# Swapping side chains on a nanobody against a histidine kinase

A lone tyrosine, the only one in the target sequence, sits among leucines and polar residues on a helical surface. This surface belongs to a histidine kinase from Cellvibrionaceae (the sequence may be just one domain), and the binder is a nanobody. All structures and changes in binding described here come from computation, not experiment.

Target: MTSSVDAETLTMLKDVMEDDFDTLITTYVDDVVARIPRLKAALGSQNFEDLRHCAHSLKGSSSNLGALPLADLCMQVETLAKEMCVEGVEPLLTQIETEFHQVKAQLEAF

Starting nanobody: EVQLVESGGGLVQAGGSLRLSCVASGIIDEDSLMAWYRQPPGNERDWVATIIGDIEAYADSVKGRFTVSRDNAKNTLYLQMNSLEPEDTATYYCWDHIGSIWGQGTLVTVSS

This is the structural model for those sequences.
Amino acid sequence: MTSSVDAETLTMLKDVMEDDFDTLITTYVDDVVARIPRLKAALGSQNFEDLRHCAHSLKGSSSNLGALPLADLCMQVETLAKEMCVEGVEPLLTQIETEFHQVKAQLEAF
Amino acid sequence: EVQLVESGGGLVQAGGSLRLSCVASGIIDEDSLMAWYRQPPGNERDWVATIIGDIEAYADSVKGRFTVSRDNAKNTLYLQMNSLEPEDTATYYCWDHIGSIWGQGTLVTVSS
């Protein structure tokens, strides 16, 4: 599948939530916009616990909305943070930003 | 297999508070999207609140009065309801996205 968000997952959520689906999407998008700078700040200060926690939470919310490539990137950051490893994290945060832009576009167009 | 059991409903005076619990009897993903819905007597089921990881979303009608939370150690979803009004009278249901399952519901009656 080439999409950033699984359409079957979104269809099911929208069927359950109806008119309130947009509120959930807006809340998620706003959360991710705020979370990406927190990931970068945690990396810059080498605060591995904050990095791990922030990545873990983003992984969970993204997975539940069907944004599986984004969730996978977050899992990789989480794994490196558990190992207290800085190397490789910055490129992953860049990939998370890029993937999020695709996720946002697909969620808002849904 | 997972089952959801709501509790904590009852009769309360307007302006009062209640805390609802939803206990899962099986394994629930700690980051699973879970939600509270309510069905007023004679009406359709309405969304109340959703939790995904640490993200909370609320219907406009309950924002500022209700708080959803989760205790993963106890496999329990909570709904703290403050400043209750007669219009909050409904059967409240817990829902789990991953299992696509609903609880049996707990009745909340708010008297004026």
């Amino acid at each position: 599948m080439t999409s950033s968000v699984d359409a079957e997952t979104l269809t099911m959520l929208k069927d359950v939530m109806e008119d309130d689906f947009d509120t959930l999407i807006t809340t998620y998008v706003d959360d991710v916009v705020a979370r990406i700078p927190r990931l970068k700040a945690a990396l810059g200060s080498q605060n591995f616990e904050d990095l791990r926690h922030c990545a873990h939470s983003l992984k969970g919310s993204s997975s539940n909305l069907g944004a599986l490539p984004l969730a996978d990137l977050c899992m990789q950051v989480e794994t490196l943070a558990k190992e207290m490893c800085v190397e490789g994290v910055e490129p992953l945060l860049t990939q998370i930003e890029t993937e999020f832009h695709q996720v946002k576009a697909q969620l808002e167009a849904f | 297999e997972v089952q959801l059991v709501e509790s904590g409903g009852g009769l309360v005076q307007a302006g009062g508070s209640l805390r609802l619990s939803c206990v899962a009897s099986g394994i629930i993903d700690e980051d699973s999207l879970m939600a509270w819905y309510r069905q007023p007597p004679g009406n359709e089921r309405d969304w109340v609140a959703t939790i995904i990881g640490d993200i909370e979303a609320y219907a406009d009608s309950v924002k500022g009065r209700f708080t959803v939370s989760r205790d993963n150690a106890k496999n329990t979803l909570y709904l703290q309801m403050n400043s209750l009004e007669p219009e909050d009278t409904a059967t409240y249901y817990c829902w789990d996205h991953i299992g696509s399952i609903w609880g049996q519901g707990t009745l909340v009656t708010v008297s004026s």

Residues are numbered sequentially along each chain, not by an antibody scheme. Each mutant is made from the current lead, the best design so far, and compared with it.

## Mutant 1

What does D54N, in the binder's CDR2, do?

Result: It ranks worse. Asp54 forms a salt bridge with target Arg35, which neutral asparagine cannot reproduce. The mutant has no reliable modelled pose, so the lost charge is only a likely cause.

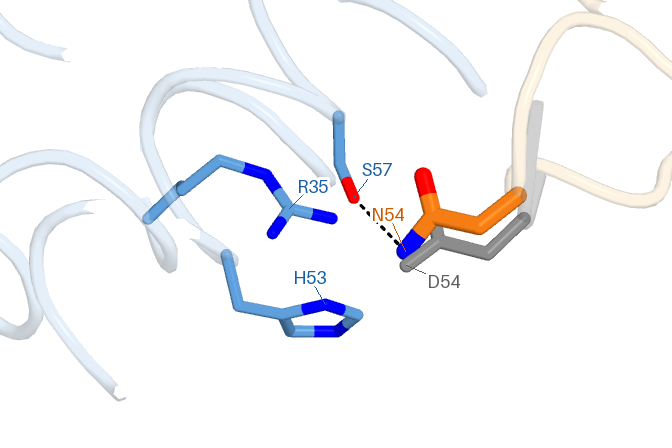
D54N near target Arg35, His53 and Ser57, with the old side chain gray, the new one orange and target residues blue. Only one of the repeated predictions is pictured each time, with dashes for its possible hydrogen bonds; a bond that most other predictions lack is treated as absent in the text.

## Mutant 2

How does D31Y, in CDR1, fare?

Result: This swap is predicted to impair binding. Like the binder's Asp31, tyrosine rests on target Gly60 and makes a backbone hydrogen bond to Asn64. It adds a hydrogen bond to His56 and packing against His56 and Lys59, so the contacts leave the decline unexplained.

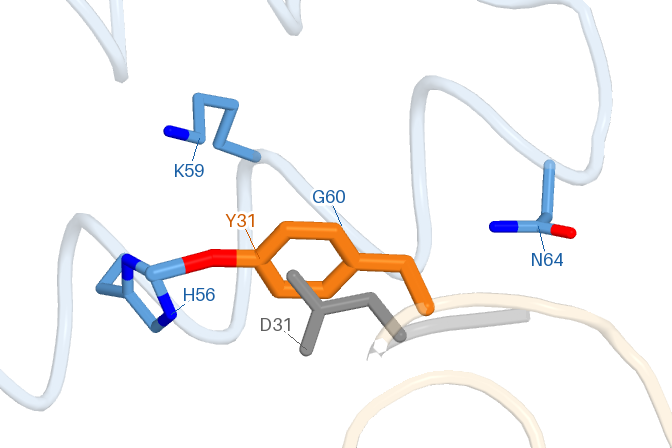
D31Y with target His56, Lys59, Gly60 and Asn64.

## Mutant 3

What follows from L33T in CDR1?

Result: The mutant is a poorer predicted binder. Leu33 lies against target Leu13 and Asn64, and its backbone hydrogen-bonds to Asn64. Shorter, more polar threonine may fill that space badly, though its pose is too uncertain to tell.

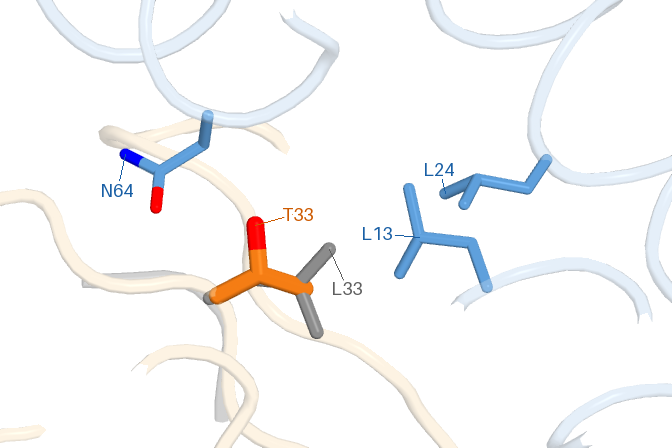
L33T with target Leu13, Leu24 and Asn64.

## Mutant 4

Does I98V, in CDR3, change the ranking?

Result: It ranks about the same, and the lead stays. Ile98 only grazes target Asn64, and valine makes no lasting contact, suggesting that the removed methyl group contributes little.

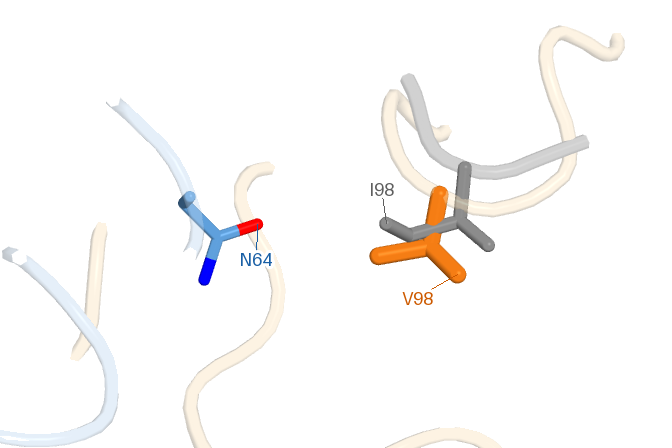
I98V with target Asn64.

## Mutant 5

What happens when I55A and Y58R enter CDR2 together?

Result: The pair ranks worse. Ile55 covers target Thr27, Tyr28, Asp31 and Ser61, whereas alanine reaches only Asp31. Tyr58 brushes target Thr23, and arginine finds no steady partner.

Elsewhere, binder Asp54 gains hydrogen bonds to target His53 and Ser57, and binder Trp102 meets Val16, while binder Ile52 leaves Asn64. Lost packing at position 55 is a plausible cause, but neither swap is tested alone.

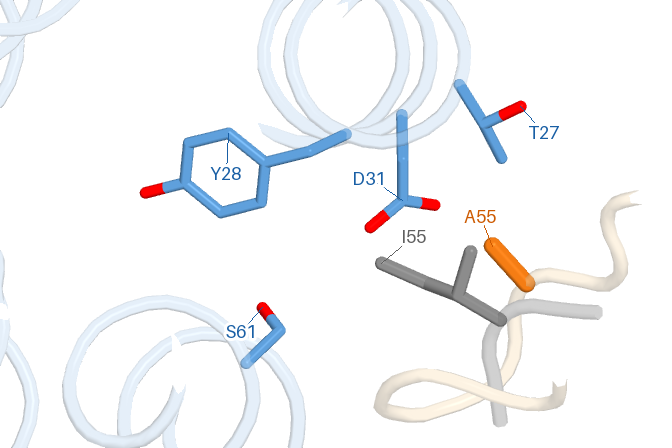
I55A with target Thr27, Tyr28, Asp31 and Ser61.

## Mutant 6

What is the effect of G53A in CDR2?

Result: It is predicted to improve binding and becomes the current lead. Gly53 has no stable target contact, but alanine's methyl group settles against target Ser57, Gly60 and Ser61. These small residues probably leave a hollow for it, and alanine may also stiffen the loop.

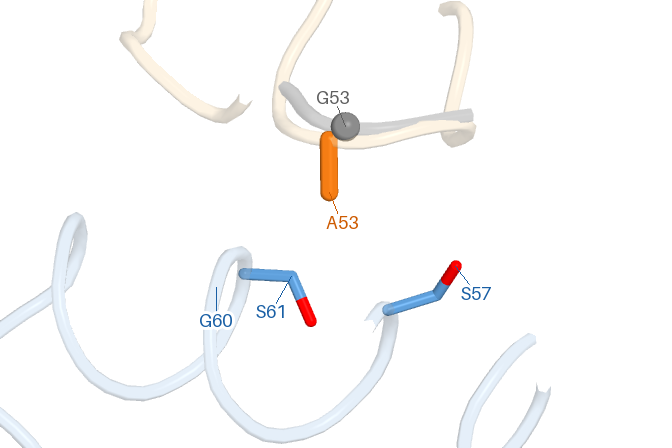
G53A with target Ser57, Gly60 and Ser61.

## Mutant 7

How does A57S, in CDR2, compare?

Result: It ranks worse. Binder Ala57 packs against target Thr27, while serine only skims Thr23, Leu24 and Thr27. A hydroxyl probably costs more to shield from water than these weak contacts repay.

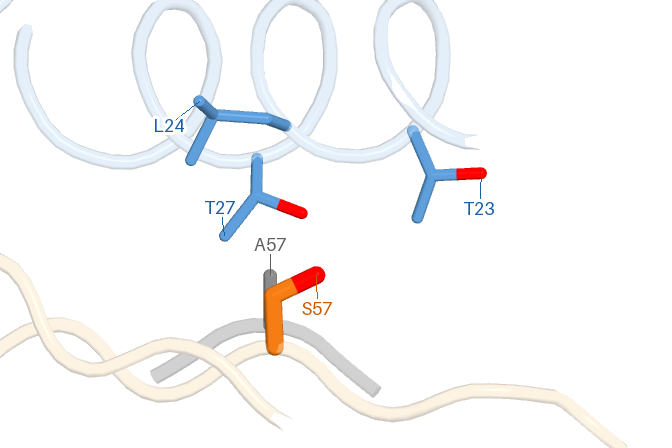
A57S with target Thr23, Leu24 and Thr27.

## Mutant 8

What does L33F do in CDR1?

Result: The swap is predicted to impair binding. Phenylalanine keeps leucine's packing on target Leu13 and Asn64 and reaches Leu24, while binder Glu30 gains packing on target His56. However, the backbone hydrogen bond to Asn64 disappears. The rigid ring may fit less comfortably than leucine.

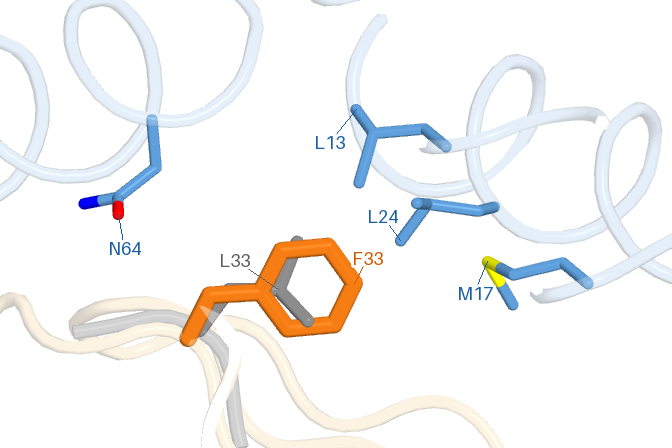
L33F with target Leu13, Met17, Leu24 and Asn64.

## Mutant 9

How does D54N fare with Ala53 beside it?

Result: It ranks worse. Asparagine keeps Asp54's hydrogen bond to target Ser57 but loses the Arg35 salt bridge, and binder Ala53 slips off Ser57. The swap also removes a like-charge approach to target Asp31, but that relief apparently fails to cover the losses.

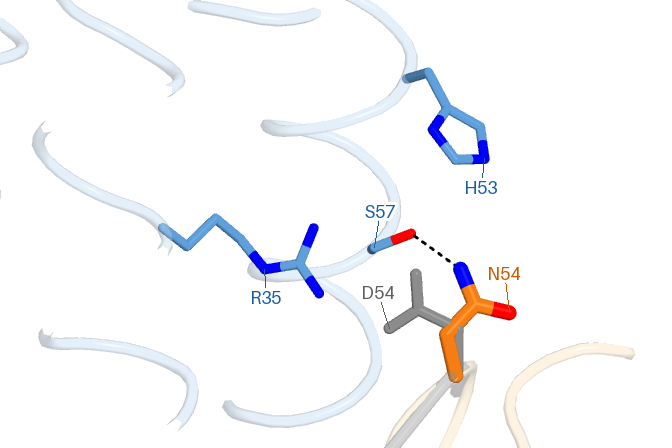
D54N with target Arg35, His53 and Ser57.

## Mutant 10

What comes of combining S32D and L33F in CDR1?

Result: The combination is a poorer predicted binder. Position 32 only brushes target Asn64, whether serine or aspartate. Phe33 keeps leucine's contacts, this time including the backbone hydrogen bond, and both it and binder Ile52 gain target Leu24. These contacts do not explain the decline, although it matches the result for L33F alone.

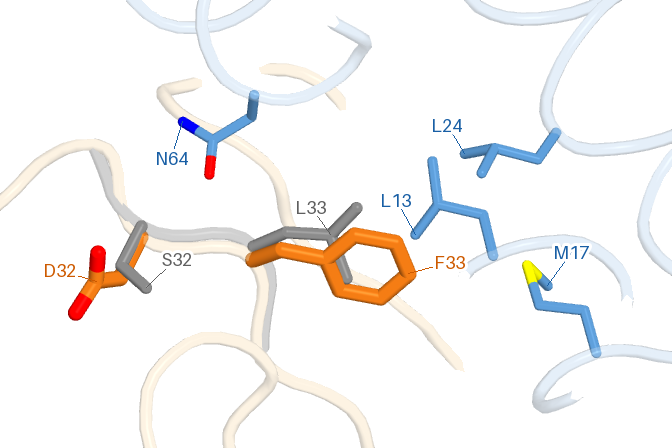
L33F and S32D with target Leu13, Met17, Leu24 and Asn64.

## Mutant 11

Where does I52M, in CDR2, rank?

Result: It ranks better and is carried forward alongside G53A. Methionine retains isoleucine's contacts with target Ser61, Asn64 and Leu65 and extends to Tyr28. Its longer, flexible chain probably reaches further between the helices, and its sulfur suits an aromatic neighbour.

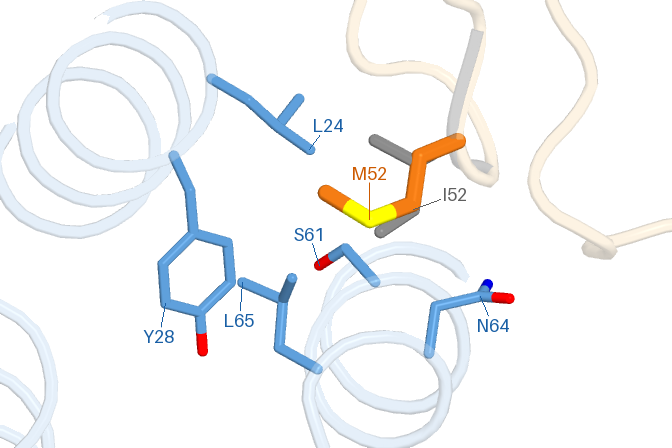
I52M with target Leu24, Tyr28, Ser61, Asn64 and Leu65.

## Mutant 12

What do I55Y and Y58T do together in CDR2?

Result: The mutant ranks far worse. In the current lead, Ile55 sits against target Tyr28, Asp31 and Ser61, and Tyr58 lightly touches Thr23. The mutant cannot be placed on the target with confidence. A tyrosine at 55 might crowd the interface, but its effect cannot be separated from that of Y58T.

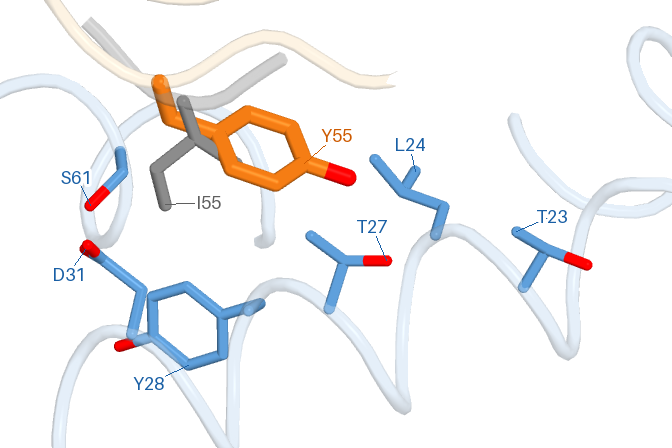
I55Y with target Thr23, Leu24, Thr27, Tyr28, Asp31 and Ser61.

## Mutant 13

How does D54N behave in the lead carrying Met52?

Result: Again it is predicted to impair binding. The salt bridge to target Arg35 becomes a neutral hydrogen bond, and the hydrogen bond to Ser57 gives way to packing, while binder His97 gains contact with target Met12. Asparagine can evidently reach the arginine, so the negative charge is probably what matters.

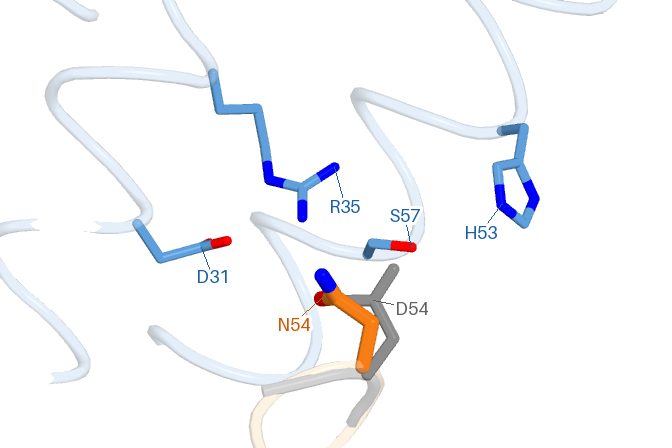
D54N with target Asp31, Arg35, His53 and Ser57.

## Mutant 14

What happens with A57I in CDR2 and S100N in CDR3?

Result: This is a better predicted binder, and both swaps join the lead. Ile57 keeps alanine's contact with target Thr27 and adds Leu24, a natural partner for a nonpolar chain. Asn100 just grazes target Val16, where serine had no steady contact.

Binder Leu33 shifts from target Leu13 to Leu24, Met52 also gains Leu24, and His97 gains Asn64, while framework Trp47 loses target Met17 and Thr23. Ile57 looks the likelier contributor, but the swaps are not separated.

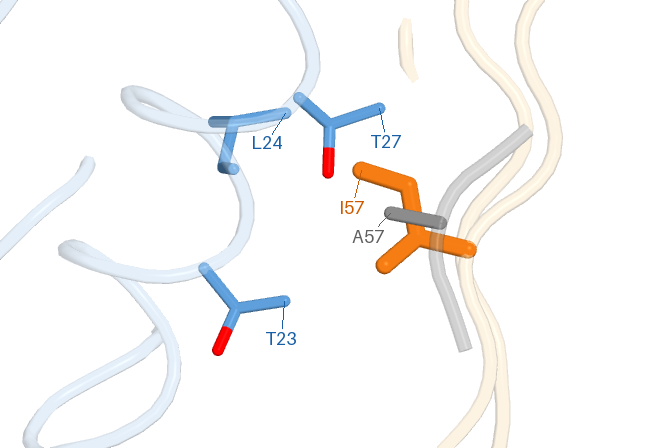
A57I with target Thr23, Leu24 and Thr27.

## Mutant 15

Does S32G, in CDR1, make a difference?

Result: The ranking is essentially unchanged, so Ser32 stays. Either residue only skims target Asn64. Binder Trp95 gains target Leu13 and binder Asn100 gains Met12, while His97 lets go of Asn64. The serine side chain seems to matter little.

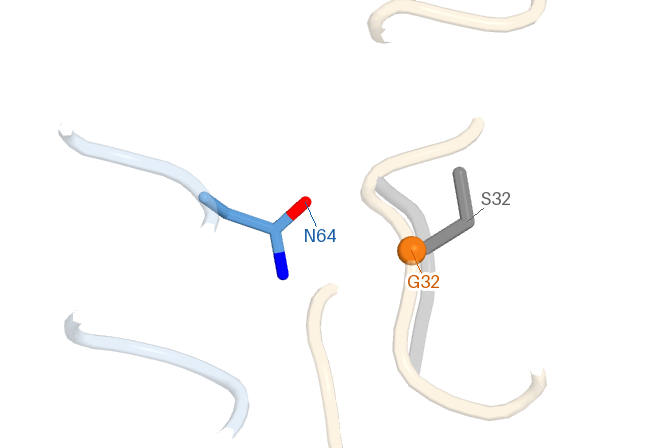
S32G with target Asn64.

## Mutant 16

How does I57H, in CDR2, compare?

Result: It ranks worse. Histidine gives up isoleucine's packing on target Leu24 and Thr27 and rests on Thr23 instead. Binder Leu33 also loses Leu24, though His97 gains a hydrogen bond to the backbone of target Asn64. As with serine, a polar side chain seems ill suited to position 57.

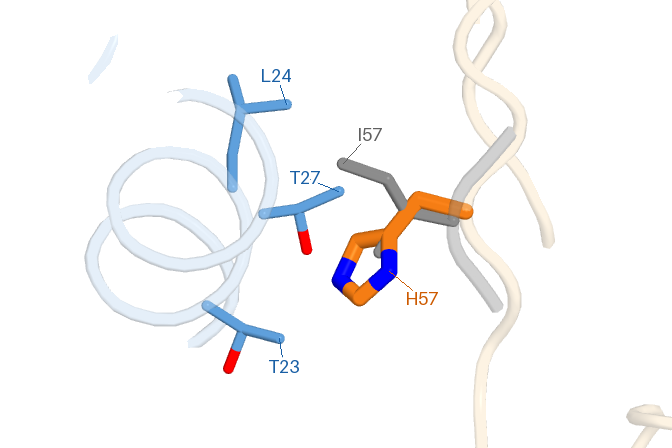
I57H with target Thr23, Leu24 and Thr27.

## Mutant 17

What is the effect of H97F in CDR3?

Result: It is predicted to improve binding and takes the lead. Phenylalanine keeps histidine's contacts with target Met12 and Leu13 and trades Asn64 for Thr9. A nonpolar ring probably suits this greasy patch better. Binder Leu33 returns from target Leu24 to Leu13, while binder Asp54 and Ile55 gain packing on target Ser57 and Thr27, respectively.

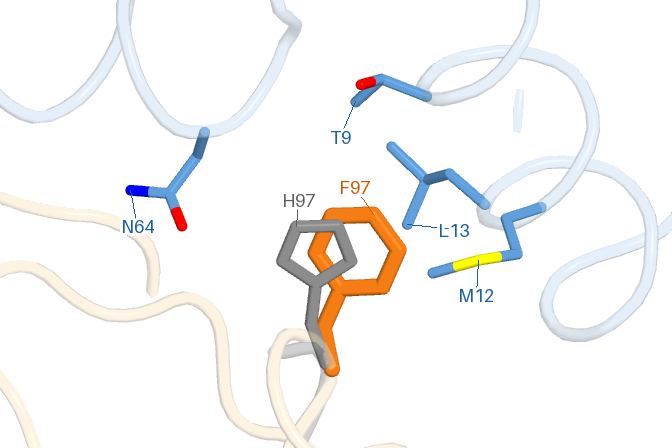
H97F with target Thr9, Met12, Leu13 and Asn64.

## What this target wants

The best design overall is Mutant 17, carrying I52M, G53A, A57I, H97F and S100N. It ranks far better than the starting nanobody, and its interface is predicted with confidence.

Final nanobody: EVQLVESGGGLVQAGGSLRLSCVASGIIDEDSLMAWYRQPPGNERDWVATIMADIEIYADSVKGRFTVSRDNAKNTLYLQMNSLEPEDTATYYCWDFIGNIWGQGTLVTVSS

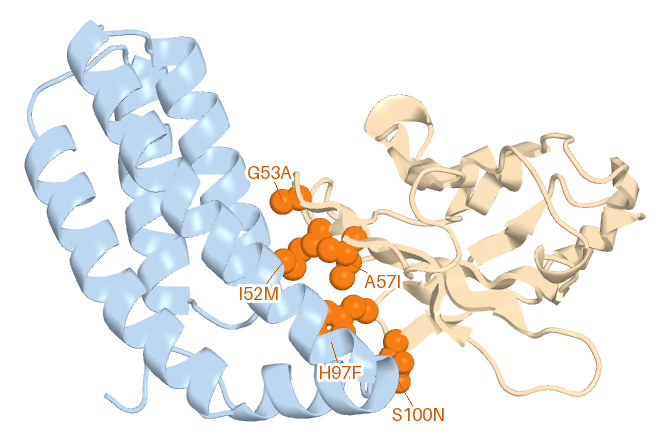
The final complex, with the target pale blue, the binder pale orange and side chains that differ from the start as orange spheres.

The predictions favor a mostly nonpolar CDR2 with one charged anchor. Binder position 52 suits a flexible methionine reaching target Leu24, Tyr28 and Leu65, and 53 suits a small alanine against target Gly60. Position 54 favors aspartate, paired with target Arg35. Isoleucines at 55 and 57 cover the helix around target Thr27, although the evidence for them comes partly from paired swaps.

Binder Leu33, Trp95 and Phe97 gather around target Leu13, with framework Trp102 on neighbouring Val16 and Trp47 on Asp20. In CDR1, Glu30 and Asp31 hydrogen-bond to target His56, and the backbone at 31 and 33 holds target Asn64. Binder positions 32 and 98 tolerate the smaller residues tried singly.

The predictions argue against neutralizing binder Asp54, putting serine or histidine at 57, replacing Leu33 with threonine or phenylalanine, and changing 55 and 58 together as tried here. They also disfavor tyrosine at binder position 31, where extra contacts do not make a better predicted binder.